# A minibinder on the surface of a DUF971 protein

The surface this binder covers is a patch of strands, loops and short helical stretches on a DUF971 family protein from Candidatus Kryptonia. It mixes hydrophobic side chains with polar groups and exposed backbone.

Target sequence, possibly one domain of the protein: MLCPTKIERVNDKLKFTWNDGYESVLSLKFLRDNCPCAVCSAERDESSLIKLPVSGQYEIKEINLVGNYGIQITWGDGHNTGIYDFEYLRNLKEE

Starting binder, 64 residues: PSYYEFFALGIETVKAAEEKGDPELEKKAIDFLLKVNRNPKAEKDPEINREFEELLKEYDALIS

The predicted pose of the binder on its target:
């Protein structure tokens, strides 16, 4: 089962070290723009919605492990409903 | 209950179950979170609402 052995904050990015030795780096902005929760997904599907910037929306307040399944990120604007399962995180690719 | 109440109970139950060493309740809470977190119609789903009530009872028992 793939899971991270280490998650590090490096400037505006998170660095994931995986139990198979792979490393991946994802920016905080990319993680927030790809939050998998139902609210964020619905907002992305709504083509007429204009999204106004919110202070702290790309800042991490807290990261919690959810069992051995994934992580919950609490953002600086208070958004906390995103559970990023490890399979999802492993398959996210930022260019 | 609203989407946010489902989420909050699920998260708090995971945390409490980990702290108290109750892996069965932890798994149930994670399974509930997964059903809710990616379901924009969760508030309208009577099965999810029933599971919420069951999980709430288990959570209350755990922390009492």
């Amino acid at each position: 089962m793939l899971c991270p052995t280490k998650i590090e904050r490096v400037n505006d990015k998170l660095k994931f070290t995986w139990n198979d030795g792979y490393e991946s780096v994802l920016s905080l902005k990319f993680l927030r723009d790809n939050c998998p929760c139902a609210v964020c997904s619905a907002e992305r599907d709504e083509s007429s919605l204009i999204k106004l910037p919110v202070s702290g929306q790309y800042e991490i307040k807290e990261i919690n492990l959810v069992g051995n399944y994934g992580i919950q990120i609490t953002w600086g604007d208070g958004h906390n409903t995103g559970i990023y399962d490890f399979e999802y995180l492993r398959n996210l690719k930022e260019e | 209950p609203s989407y946010y109440e489902f989420f909050a109970l699920g998260i708090e139950t995971v945390k409490a179950a980990e702290e108290k060493g109750d892996p069965e309740l932890e798994k149930k809470a994670i399974d509930f979170l997964l059903k809710v977190n990616r379901n924009p119609k969760a508030e309208k789903d009577p099965e999810i609402n029933r599971e919420f009530e069951e999980l709430l009872k288990e959570y209350d028992a755990l922390i009492s």

Every structure and outcome here is a computed prediction, not a laboratory measurement. Substitutions are always in the binder, and each variant is made from and compared with the baseline, the best design so far.

## The two helices

What does Phe7 to Met, in helix 1, do to the predicted strength of the complex?

Result: It strengthens it greatly in the model, and Met7 joins the baseline. Phe7 lies against target Gln72, Asn80, Thr81 and Ile83, while Met7 keeps only Thr81 and Ile83. A slimmer side chain may fit here more easily than a ring. Elsewhere, binder Lys15 gains a salt bridge to target Glu62, and binder Arg38 loses a hydrogen bond to the target's Ile83 backbone.

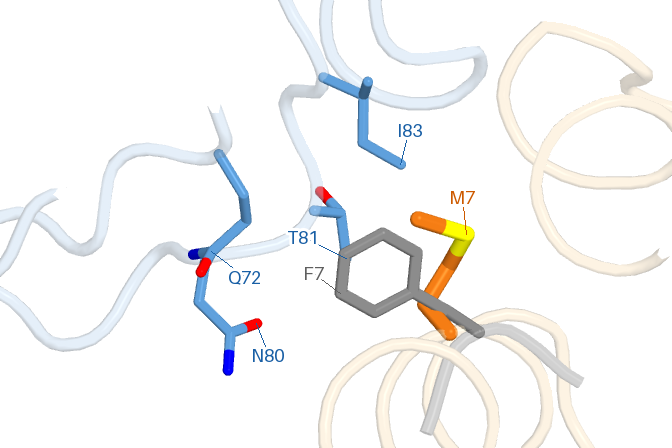
Phe7 to Met near target Gln72, Thr81 and Ile83, with the old side chain gray, the new one orange and target residues blue. In every panel, a dashed line is a polar contact in that particular model; only those that persist from model to model count as bonds in the text.

What verdict would you give Ile11 to Met, also in helix 1?

Result: Neutral; predicted binding is about level, so Ile11 stays. Methionine keeps the contact with target Gln72 and reaches Val66, but binder Lys15 loses its salt bridge. The changes may offset each other.

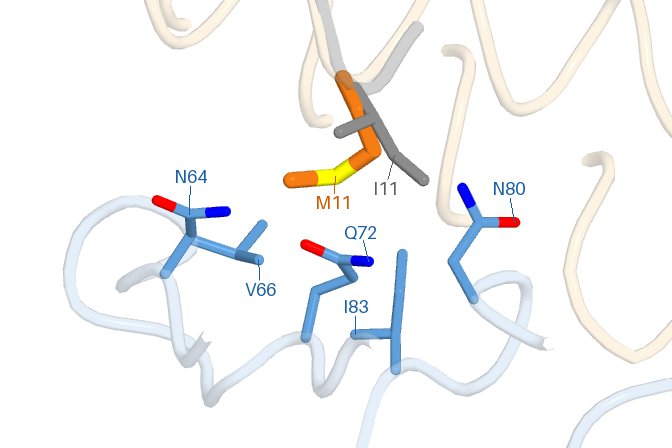
Ile11 to Met near target Val66 and Gln72.

Is Leu34 to Tyr, in helix 2, worth synthesizing for tighter binding?

Result: No, it is predicted to bind worse. Both side chains rest on target Tyr69, while helix 1 trades contacts with target Val39 and Thr81 for Cys37, Val66 and Ile83. The rigid ring may be awkward beside Tyr69.

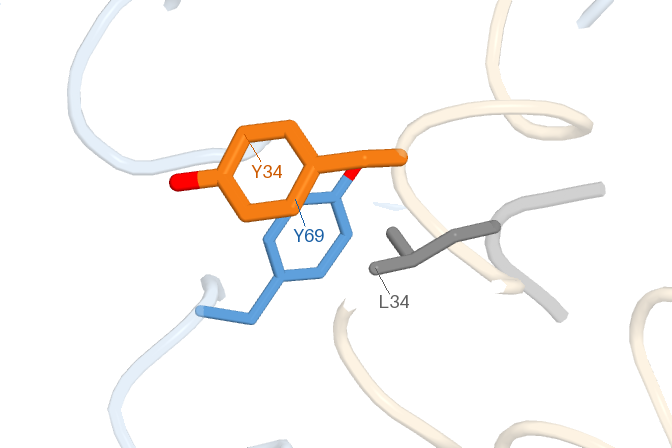
Leu34 to Tyr beside target Tyr69.

Your budget covers only improved binders. Does Tyr3 to Trp, Tyr4 to Phe and Met7 to Arg, all in helix 1, qualify?

Result: It doesn't; predicted binding falls sharply. The original residues cover target Ala38, Val39, Thr81 and Ile83, and the variant cannot be placed reliably. A charge beside Ile83 could be costly, but the effects cannot be separated.

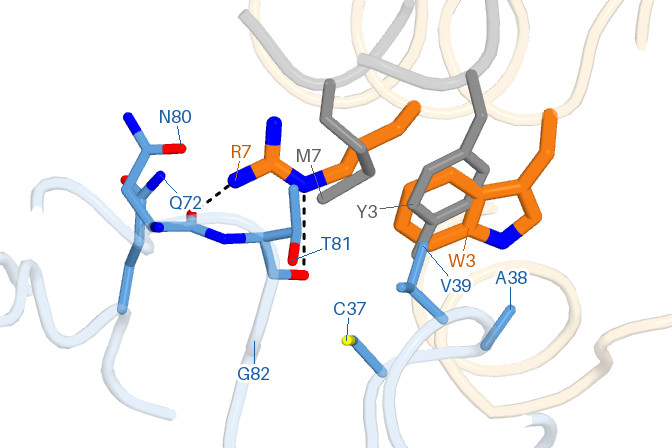
Tyr3 to Trp and Met7 to Arg near target Ala38, Val39 and Thr81.

## Helix 2 and the loop after it

How does Glu26 to Gln, in helix 2, affect the modelled complex?

Result: It weakens it greatly in the prediction, leaving the binder's position uncertain. Glu26 only grazes target Gly67, so its contacts do not explain why removing the charge matters.

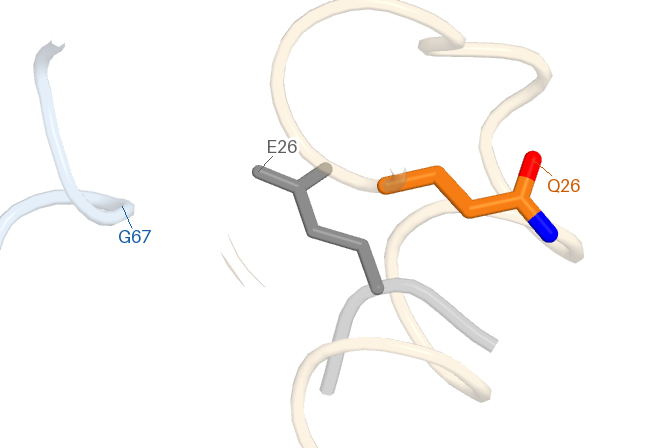
Glu26 to Gln near target Gly67, with the variant laid onto the earlier design's pose.

How would you judge Leu33 to Met, in helix 2?

Result: Very unfavourable; predicted binding drops steeply. Methionine keeps leucine's contact with target Ile83 and adds Gln72, but binder Tyr3 loses its hold on target Ala38, and binder Tyr4 leaves target Val39. The longer chain may push helix 1 out of place.

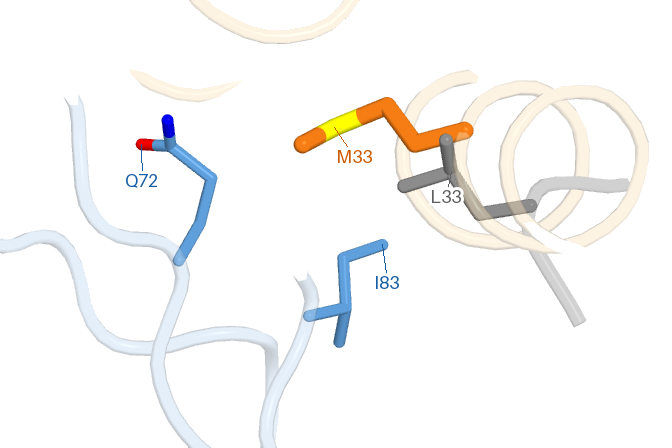
Leu33 to Met near target Gln72 and Ile83.

Is Arg38 to Tyr, in the binder's loop, worth making?

Result: No, it is expected to bind far worse, and no dependable arrangement emerges. Arg38 lies against target Pro36 and forms a salt bridge with Asp85. Tyrosine cannot supply that positive charge, a likely reason for the loss.

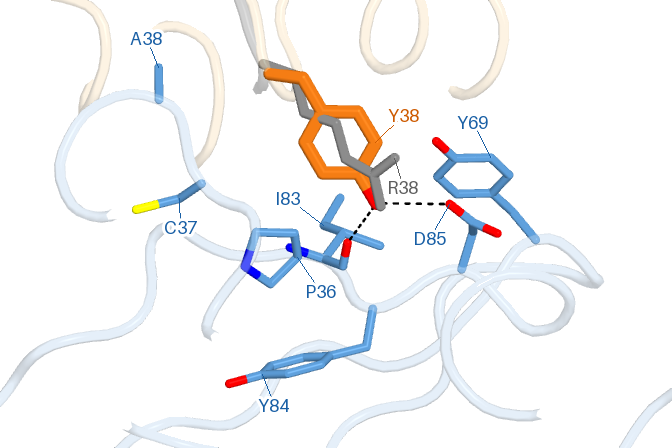
Arg38 to Tyr near target Pro36 and Asp85.

If only gains in binding count, does Ile30 to Gln, in helix 2, qualify?

Result: It doesn't; computed binding is much weaker, with no trustworthy placement. Ile30 meets target Val66, a hydrophobic partner that probably suits a polar amide poorly.

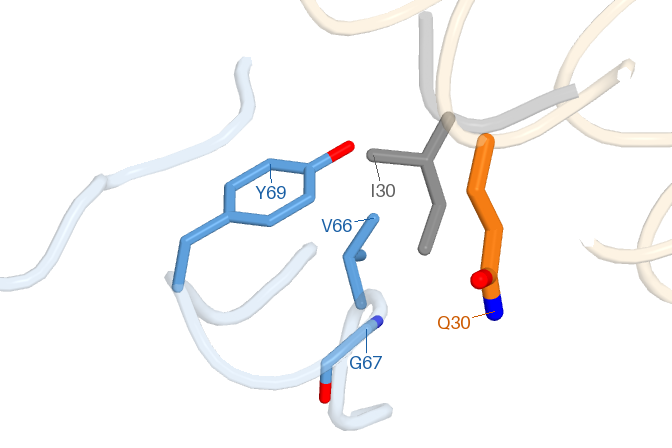
Ile30 to Gln near target Val66 and Tyr69.

## Helix 1 and its neighbours at the interface

What does Tyr3 to Phe, with Arg38 to Asn and Asn39 to Lys in the loop, do to the complex?

Result: Predicted binding weakens greatly, and the model cannot settle on a complex. Phe3 lacks the hydroxyl that likely bonds to the target's Ala38 backbone, and Asn38 cannot form the salt bridge to target Asp85. Binder Asn39 only brushes target Ala38. No single substitution can be blamed.

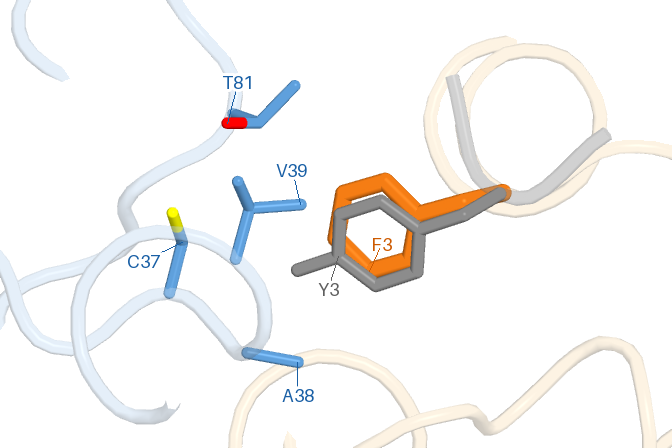
Tyr3 to Phe near target Ala38, Val39 and Thr81.

What is your verdict on Tyr3 to Ile?

Result: Strongly unfavourable for predicted binding. Isoleucine keeps target Thr81 but loses Ala38, Val39 and the backbone hydrogen bond. With the rest of helix 1 unchanged, tyrosine's reach and hydroxyl appear to matter.

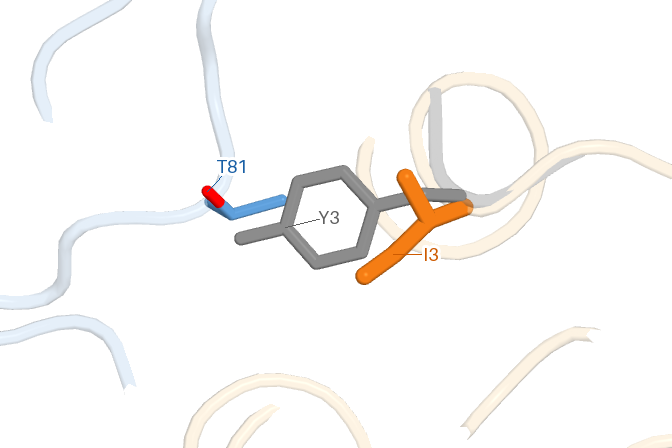
Tyr3 to Ile beside target Thr81, with the old binder laid onto the new pose.

Would you synthesize Ile11 to Lys, Leu33 to Gly and Arg38 to Thr together?

Result: No, the variant is predicted to bind far worse and has no reliable placement. It puts a charge by target Gln72, removes a side chain from target Ile83 and gives up the salt bridge to target Asp85. Glycine may also destabilize helix 2. Any of these could contribute.

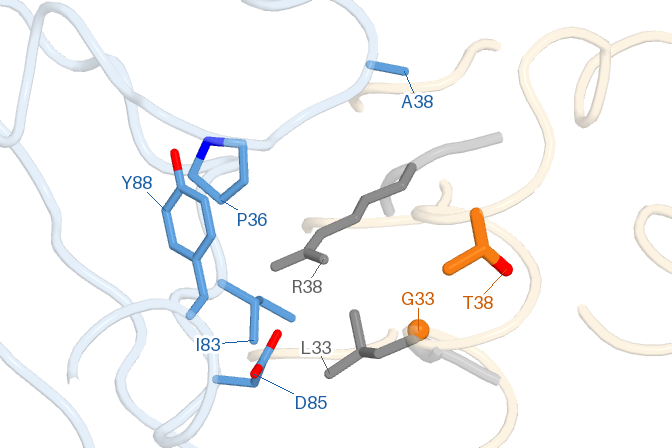
Arg38 to Thr and Leu33 to Gly near target Pro36, Ile83 and Asp85, with the variant laid onto the earlier design's pose.

Does Met7 to Tyr, Val14 to Tyr and Lys15 to Thr, along helix 1, earn a share of the budget?

Result: It doesn't; expected binding plunges, and the docking is uncertain. Rings replace Met7, by target Thr81 and Ile83, and Val14, which skims target Leu65. Thr15 cannot make the salt bridge to target Glu62. Crowding is plausible but is not isolated here.

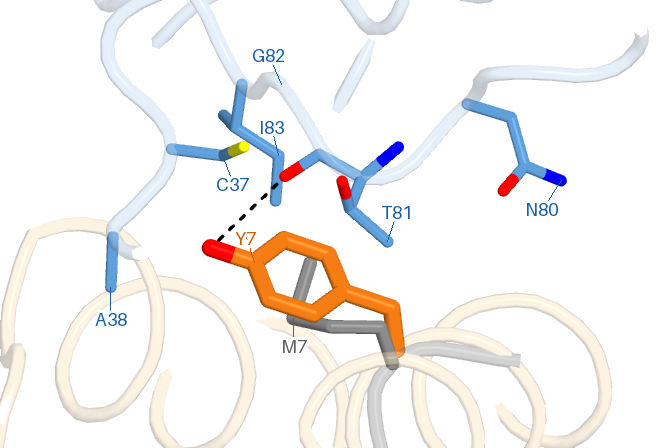
Met7 to Tyr near target Thr81 and Ile83.

## Contacts with target Ile83, Ala38, Val66 and Tyr69

What does Leu33 to His do to binding?

Result: It greatly weakens it in the model, which finds no convincing complex. A polar ring is probably a poor replacement for leucine against target Ile83.

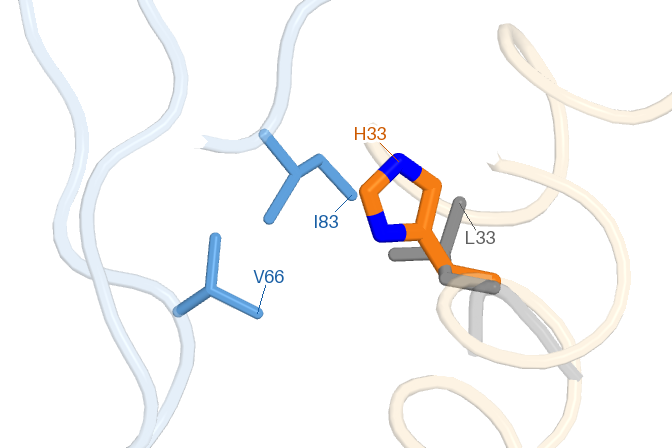
Leu33 to His near target Val66 and Ile83, with the variant laid onto the earlier design's pose.

How do you rate Tyr3 to Trp on its own?

Result: Unfavourable; predicted binding goes down. Tryptophan keeps target Ala38, Val39 and Thr81 and adds Cys37, but loses the hydrogen bond to the Ala38 backbone. Wider coverage apparently does not repay that loss.

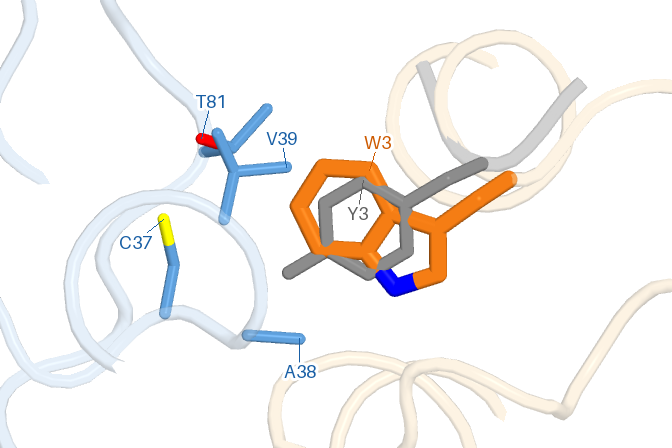
Tyr3 to Trp near target Cys37, Ala38, Val39 and Thr81.

Is Ile30 to Met worth synthesizing?

Result: No, it is predicted to bind far worse. Methionine keeps target Val66 and adds Tyr69, but binder Lys15 loses its salt bridge and binder Asn37 its hydrogen bond to the target's Thr81 backbone. Since glutamine also fares badly, isoleucine's compact, branched shape may matter.

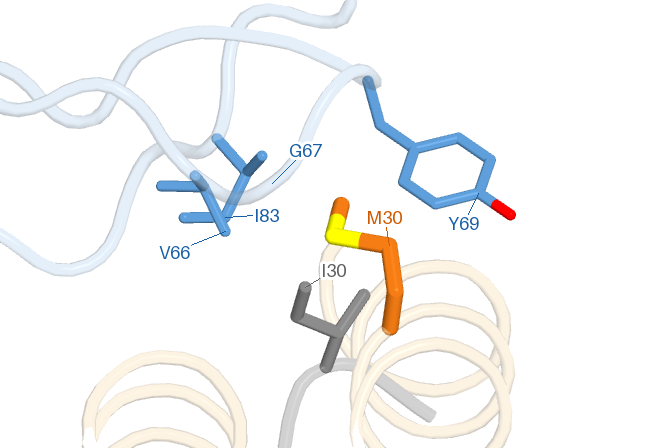
Ile30 to Met near target Val66 and Tyr69.

Does Leu33 to Val qualify as an improvement?

Result: It doesn't; computed binding declines. Valine still touches target Ile83, but it is shorter and less suited to a helix, which may loosen the fit.

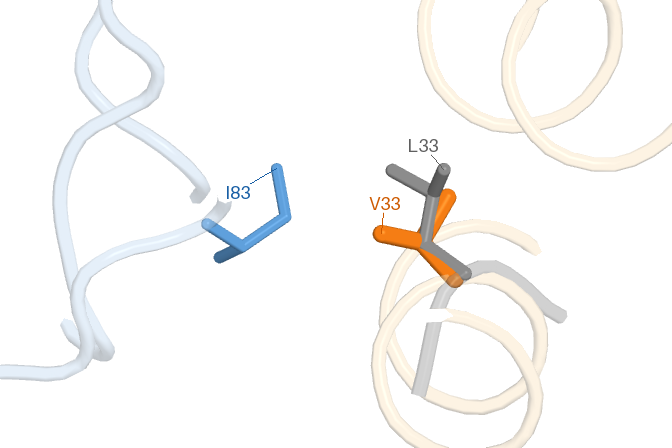
Leu33 to Val beside target Ile83.

What does Leu34 to Met do to the strength of the complex?

Result: It strengthens it in the prediction, and Met34 joins the baseline. Methionine stays on target Tyr69. Helix 1 gains target Cys37, Val66 and Ile83, while binder Tyr3 and Met7 leave target Thr81 and the Lys15 salt bridge breaks. Tyr34 brings the same gains, so they do not explain the benefit. A flexible, sulfur-containing chain may simply fit the target's ring better.

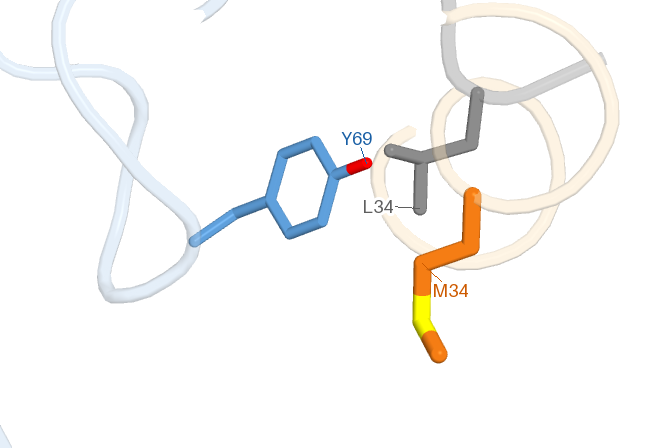
Leu34 to Met beside target Tyr69.

## The N-terminal end of helix 1

What verdict would you give Tyr3 to Ser?

Result: Very unfavourable; modelled binding falls a long way. Tyrosine lies against target Cys37 and Ala38 and bonds to the Ala38 backbone. Serine has a hydroxyl too, but seems too short, only grazing Ala38.

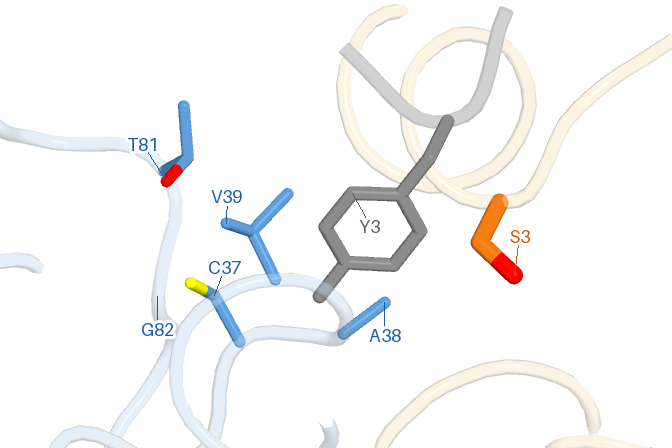
Tyr3 to Ser near target Cys37 and Ala38.

Is Tyr3 to Ser, combined with Tyr4 to Leu and Met7 to Thr, worth synthesizing?

Result: Yes, it is predicted to bind better and becomes the baseline. Ser3 again only skims target Ala38. Leu4 keeps target Thr81 and adds Val39, while Thr7 keeps target Ile83 and releases Gly82. Because Ser3 alone is harmful, Leu4, Thr7 or both must change the balance, perhaps by letting a slimmer helix settle against the target.

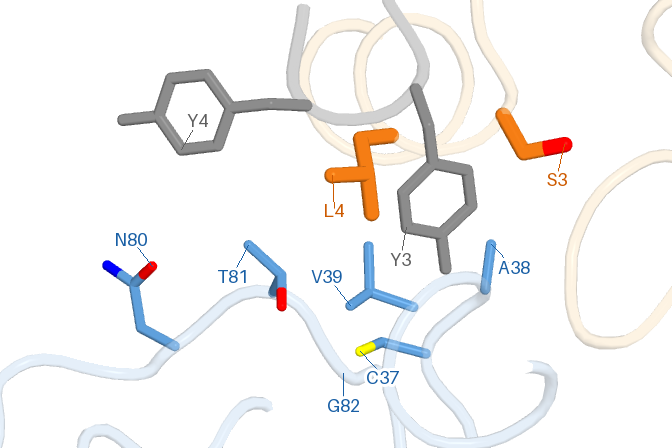
Tyr4 to Leu and Tyr3 to Ser near target Ala38, Val39 and Thr81.

## The whole interface

The best design carries Ser3, Leu4, Thr7 and Met34. It is predicted to bind far better than the start, and its interface is modelled with confidence.

Final sequence: PSSLEFTALGIETVKAAEEKGDPELEKKAIDFLMKVNRNPKAEKDPEINREFEELLKEYDALIS

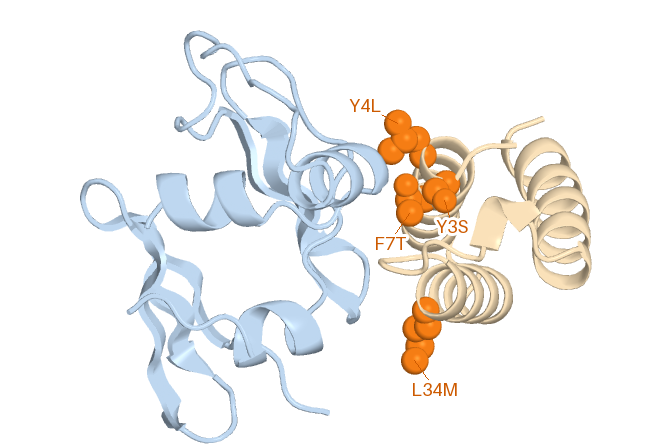
The final complex, with the target pale blue, the binder pale orange and side chains that differ from the start as orange spheres.

The predictions favor hydrophobic side chains of carefully matched shape over target Ile83 and Tyr69. On helix 2, that means Ile30, Leu33 and Met34. Polar residues and methionine fare badly at 30 and 33, valine falls short at 33, and tyrosine does at 34.

In the loop, they favor keeping binder Arg38, which pairs with target Asp85 and lies against Pro36 and Tyr88. Binder Asn37, never varied, ends up hydrogen bonding to target Tyr69, Asp85 and the Ile83 backbone. Binder Glu26 is also best kept, for reasons that remain unclear.

On helix 1, they favor a residue slimmer than phenylalanine at 7, with Ile11 against target Gln72 and Ile83. Position 3 depends on its neighbours: tyrosine beats every lone replacement tried, yet serine works alongside Leu4 and Thr7. Avoid adding bulk merely to touch more of the target, since extra contacts often come with no predicted gain.